Researcher: The surface this binder covers is mostly beta strands, with hydrophobic side chains among polar ones and charged loops nearby. It belongs to a bacterial dTDP-4-dehydrorhamnose 3,5-epimerase.

The target sequence is: MPDLPPSRSLLEATLSQAVRDKATVSSQGVPLRRLTHGVTLRRLPTHADDRGTVTELFDPRWGFHPDPLVHAYTFTIRPGVAKGWNLHQRHEDRYALLQGEMELVLFDPRPGSPTEGEVCRIVLSEHDRCIVNVPVNVWHADRNIGTRDVVVVNFPTIQYDHAAPDKFRLPLDTSLIPHRFPEGTRGW

The starting minibinder, 68 residues long, is: LRLEDADDLDVRPYRDRDARGRRATVVEIRLDTPDGDNRLDVFVFFEEPDGFSFVMYDLPADTDFELQ

Co-folded model of the target and the binder:
Amino acid sequence: MPDLPPSRSLLEATLSQAVRDKATVSSQGVPLRRLTHGVTLRRLPTHADDRGTVTELFDPRWGFHPDPLVHAYTFTIRPGVAKGWNLHQRHEDRYALLQGEMELVLFDPRPGSPTEGEVCRIVLSEHDRCIVNVPVNVWHADRNIGTRDVVVVNFPTIQYDHAAPDKFRLPLDTSLIPHRFPEGTRGW
Amino acid sequence: LRLEDADDLDVRPYRDRDARGRRATVVEIRLDTPDGDNRLDVFVFFEEPDGFSFVMYDLPADTDFELQ
């Protein structure tokens, strides 16, 4: 038994091979992770009173995004499904999560972007509701990571044109994006 | 929000004004679920000088909703 030094406590022995965890927030509680360039993530105010709850979903006075609310629609995602990969060239998406747990995955292919070539993962939760924008020319996929349907309100920056949709697609398993979804993930 | 659980949906859209006179489009959605977890979800689009704002209320189904 050559590997136990004399006088070393069990605490010291176990710590000798431990890895110190990295900070994930600042001293002010602000998340330290890097978002794709041009992405803003904002918590939605929720207020409770004797009538129930009120969640503010979009307000131009927030300064969240320069474009006004001009269109709104909902989409749903079943458990085990991912919607994507999608890219838009003429509009931004702006997602507010109403229900469930969703992983938004972004891949930045933009030449000269500070985050060019990077993958960003953002978890949206009904327990900490947020709004987030997806800039033009950024690939995105929406994966339901929970056990209930995901419900999202989208506030795109232009009205949808059904005759000429501003939407490009890649397969979920494309080799062009350095991200892999769990085995068994179904396309939307 | 429990739309996938609902037996019935009752959707009531209308126009209104809040106490400050701000114009709004209101959509009341009453959910009647088989387990009795009935809700009133109200979606309100308020007219603003530079666009719209959007608010969601989640209330008991028996609420007589009124804009403040």

Modeller: Every structure and binding effect here comes from computation, with nothing measured. Each design is compared with the incumbent, the best so far.

Researcher: Is the binder worse after L1H and D58T?

Modeller: No, it is predicted to bind about the same. Binder L1 rests against target L98 and V151, whereas histidine finds no lasting contact. Position 58 keeps its backbone hydrogen bond to target T53, which needs no particular side chain. The start remains the incumbent.

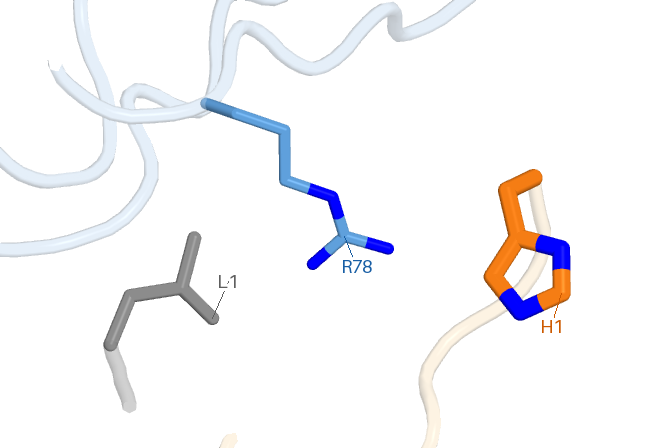
L1H with target R78, the old binder overlaid on the new pose, showing the old side chain in gray, the new in orange and the target in blue. Only one of the repeated predictions is pictured each time, with dashes for its possible hydrogen bonds; the text follows the consensus of the predictions, so the two can differ.

Researcher: What does L59H do to binding strength?

Modeller: Predicted strength decreases. Binder L59 lies against target R51 and G52, and with histidine the binder cannot be placed reliably. That loop may prefer a nonpolar partner, and leucine stays.

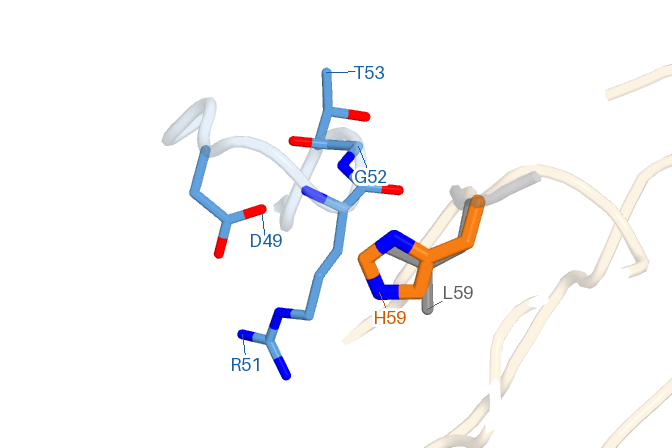
L59H with target D49, R51, G52 and T53.

Researcher: With F45M and F54G, is binding stronger or weaker?

Modeller: Weaker, by prediction, with no dependable pose. Binder F45 contacts target A72, while binder F54 covers target L57, V153 and F155. Glycine removes a side chain and may loosen the strand, but neither change can be blamed alone.

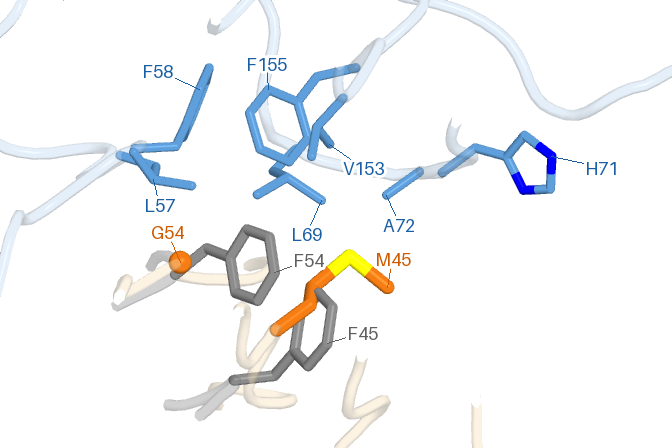
F45M and F54G with target L57, F58, A72, V153 and F155.

Researcher: How does a design with F43W and F52E rank against the incumbent?

Modeller: Below it in predicted binding, and its placement is uncertain. In the incumbent, F43 grazes target L98 and F52 leans on target L69. Extra bulk or a charge beside these leucines could be responsible.

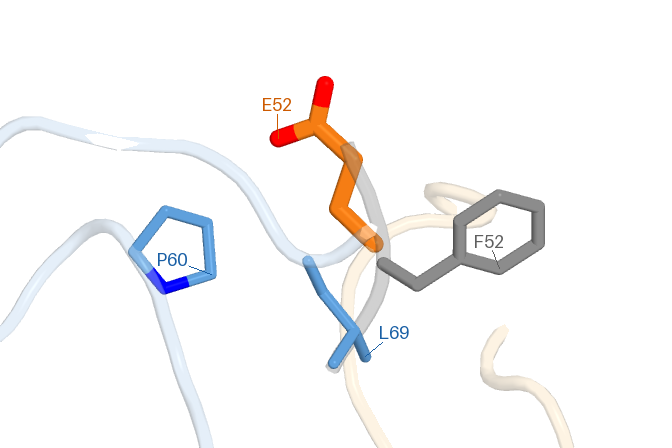
F52E with target P60 and L69.

Researcher: Does F54V give better affinity?

Modeller: Yes, far better predicted affinity, making this the incumbent. Valine keeps the backbone hydrogen bonds to target L57 and F58, and packs against L57, F58 and F155, giving up V153. The pose shifts: binder R2 gains a backbone bond to target V70 and contact with H71, while binder E4 releases target Q99. The smaller, strand-favoring side chain may let the binder settle better.

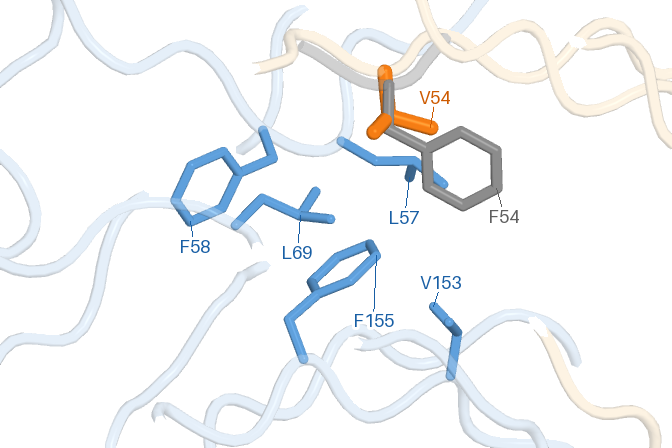
F54V with target L57, F58, L69, V153 and F155.

Researcher: Is the binder worse after L3H and P60Q?

Modeller: Yes, it is predicted to bind worse. Binder position 3 goes from brushing target A72 to brushing T76, and position 60 loosens against target R51. Binder D58 gains a salt bridge to target R129, but binder R2 loses target V70 and H71, which may matter more.

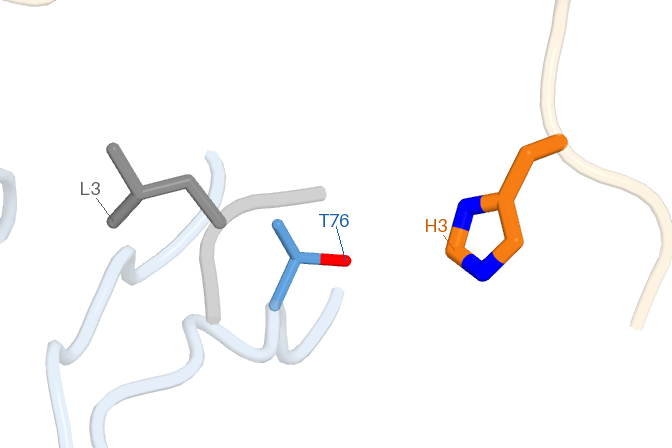
L3H with target T76, the old binder overlaid on the new pose.

Researcher: What is the impact of E4D with A6P?

Modeller: Computed binding strength decreases. Binder E4 bonds to the backbone of target A72 and to H162, while the backbone of binder A6 bonds to target T74. These bonds vanish as the pose shifts, leaving the aspartate near the like-charged target D149. Proline lacks a backbone NH and may disrupt pairing, though its effect is not isolated.

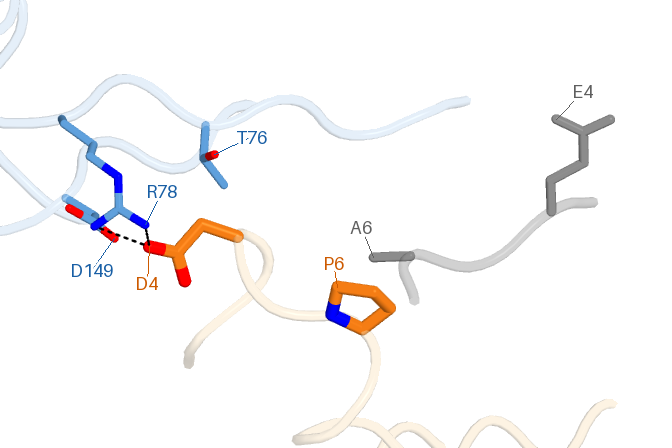
E4D and A6P with target T76, R78 and D149, the old binder overlaid on the new pose.

Researcher: And E4D with V55L: stronger or weaker?

Modeller: Weaker, as modelled. Binder position 4 loses its hydrogen bonds and only skims target Y73 and T74. Leucine touches target V54 and E56 just as valine does. The visible loss is at position 4, but either change could cause it.

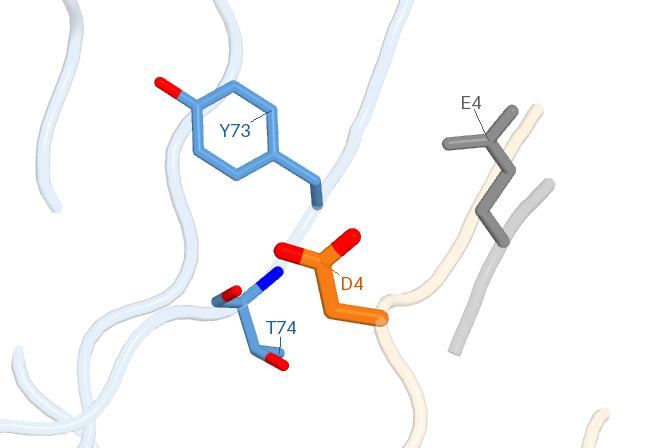
E4D with target Y73 and T74, the old binder overlaid on the new pose.

Researcher: Where do R2S and L31Q place the design?

Modeller: Below the incumbent in predicted binding. Binder R2 hydrogen-bonds to target V70, A72, Y160 and H162, and serine keeps only the backbone bond to A72. Binder position 31 still brushes target Q99 but leaves V151. The thinner network plausibly hurts, although the changes are not separated.

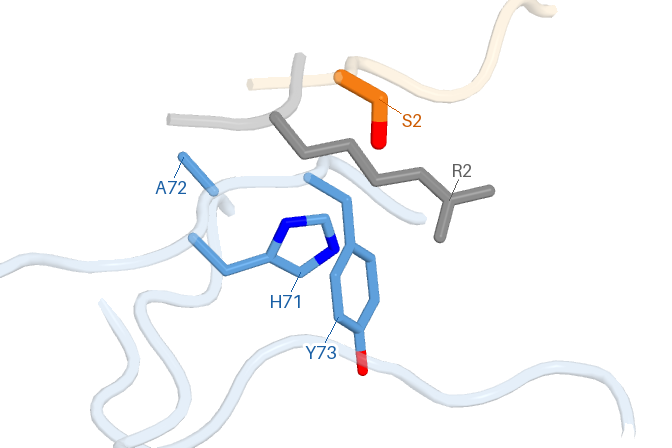
R2S with target H71, A72 and Y73, the old binder overlaid on the new pose.

Researcher: Do T33N and D41I improve affinity?

Modeller: Yes, predicted affinity is better, and both join F54V in the incumbent. Binder T33 hardly reaches target R148, whereas asparagine hydrogen-bonds to target Q99. Binder D41 has no stable partner, whereas isoleucine meets the hydrophobic target L98. Binder D37 also gains a salt bridge to target R148. Either change, or both, could supply the benefit.

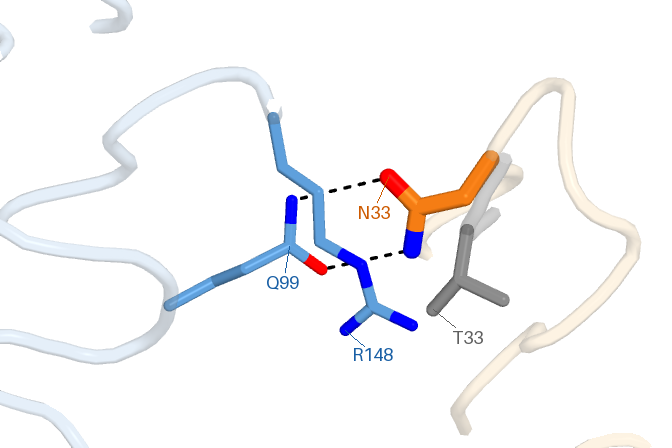
T33N with target Q99 and R148.

Researcher: Does V55D make the binder worse?

Modeller: No, modelled binding is about the same. Contact moves from target E56 to target V54. The position seems to tolerate a charge, but the incumbent keeps valine.

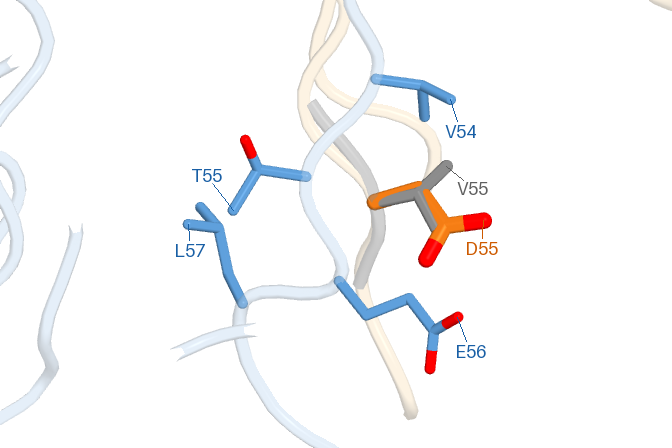
V55D with target V54, T55, E56 and L57.

Researcher: How do R2E and V55I affect binding strength?

Modeller: Predicted strength is essentially unaffected, so neither is kept. Glutamate loses the bonds to target Y160 and H162 but, unlike serine earlier, preserves backbone pairing with both V70 and A72. Isoleucine touches target V54 as well as E56. This suggests that pairing at binder position 2 matters more than charge.

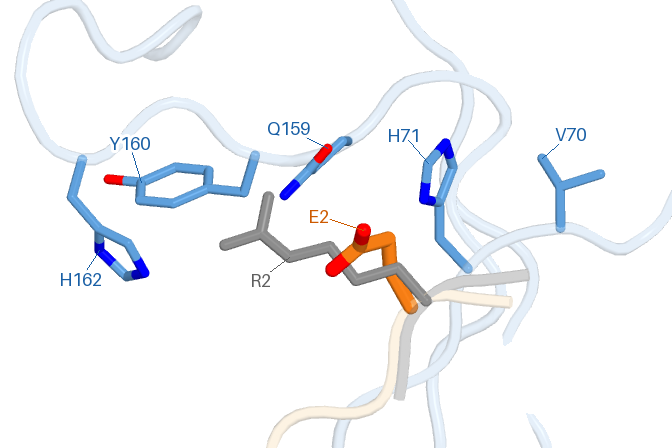
R2E with target V70, H71, Q159, Y160 and H162.

Researcher: Is binding stronger or weaker with E4D alone?

Modeller: Neither; it is predicted to be about equal, and E4 stays. Aspartate keeps the backbone bond to target A72 and hydrogen-bonds to H71 instead of H162. The earlier losses with E4D may therefore reflect its companion changes or the different incumbent.

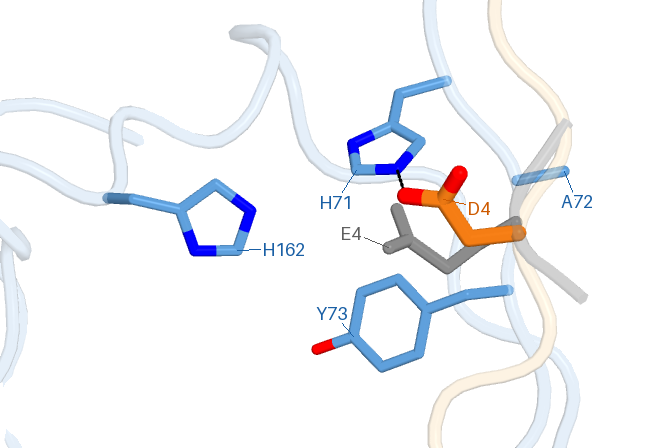
E4D with target H71, A72, Y73 and H162.

Researcher: How should N33F be ranked?

Modeller: Below the incumbent, by prediction. The ring lies against target Q99 and R148 but cannot make asparagine's hydrogen bond to Q99. Binder L31 also loses its packing, and binder R39 its salt bridge to target E126. A compact polar group seems better suited here.

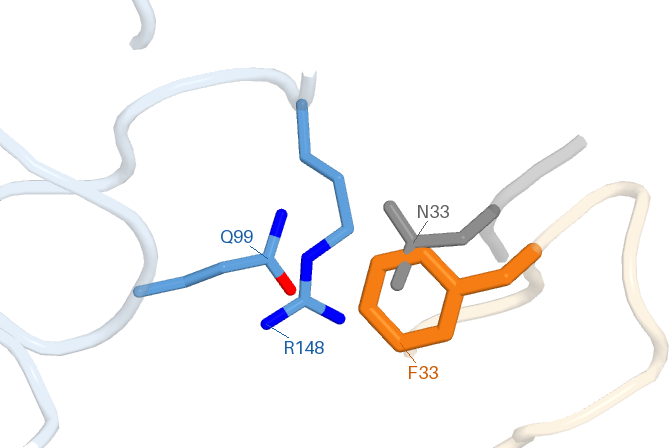
N33F with target Q99 and R148.

Researcher: Do D5F and F52I give better affinity than the incumbent has?

Modeller: Yes, computed affinity is better, and both are kept. Binder D5 has no persistent contact, while phenylalanine settles against target T74. Binder F52 only skims target F58, P60 and L69, whereas isoleucine packs against L69. Both offer nonpolar contact, and the credit cannot be divided.

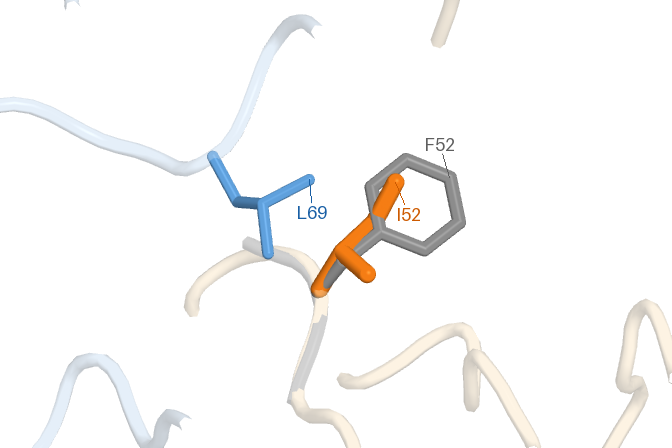
F52I with target L69.

Researcher: Which design is best overall?

Modeller: The one carrying D5F, T33N, D41I, F52I and F54V. It is predicted to bind far better than the start, with a confidently modelled interface.

Its sequence is: LRLEFADDLDVRPYRDRDARGRRATVVEIRLDNPDGDNRLIVFVFFEEPDGISVVMYDLPADTDFELQ

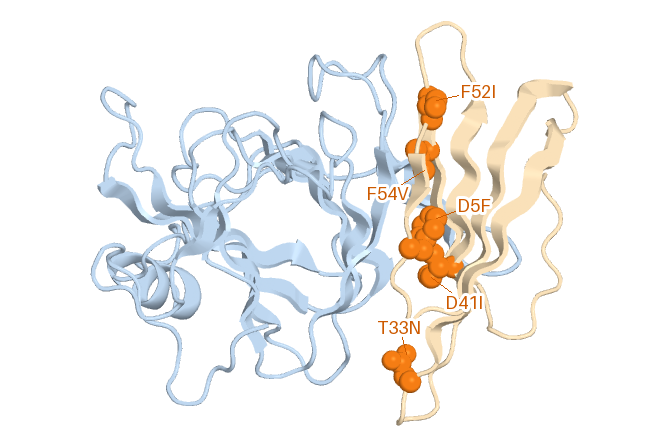
The whole final complex, with the target pale blue, the binder pale orange and side chains that differ from the start as orange spheres.

Researcher: What does this target want from a binder?

Modeller: The predictions favor backbone pairing along two stretches: binder positions 2 and 4 with target V70, A72 and T74, and binder positions 54, 56 and 58 with target T53 through F58. At binder position 54, valine does much better than phenylalanine.

They also favor hydrophobic side chains at binder positions 41, 43, 45, 52 and 56, covering target L57, L69 and L98, and perhaps an aromatic ring at position 5. Polar partners complete the interface, with binder N33 bonding to target Q99 and acidic side chains meeting target R78, R129 and R148. Binder position 55 appears fairly tolerant.

They disfavor histidine at binder position 59 and phenylalanine at 33. Glycine at 54, glutamate at 52 and proline at 6 also look risky, though each appears only alongside another change.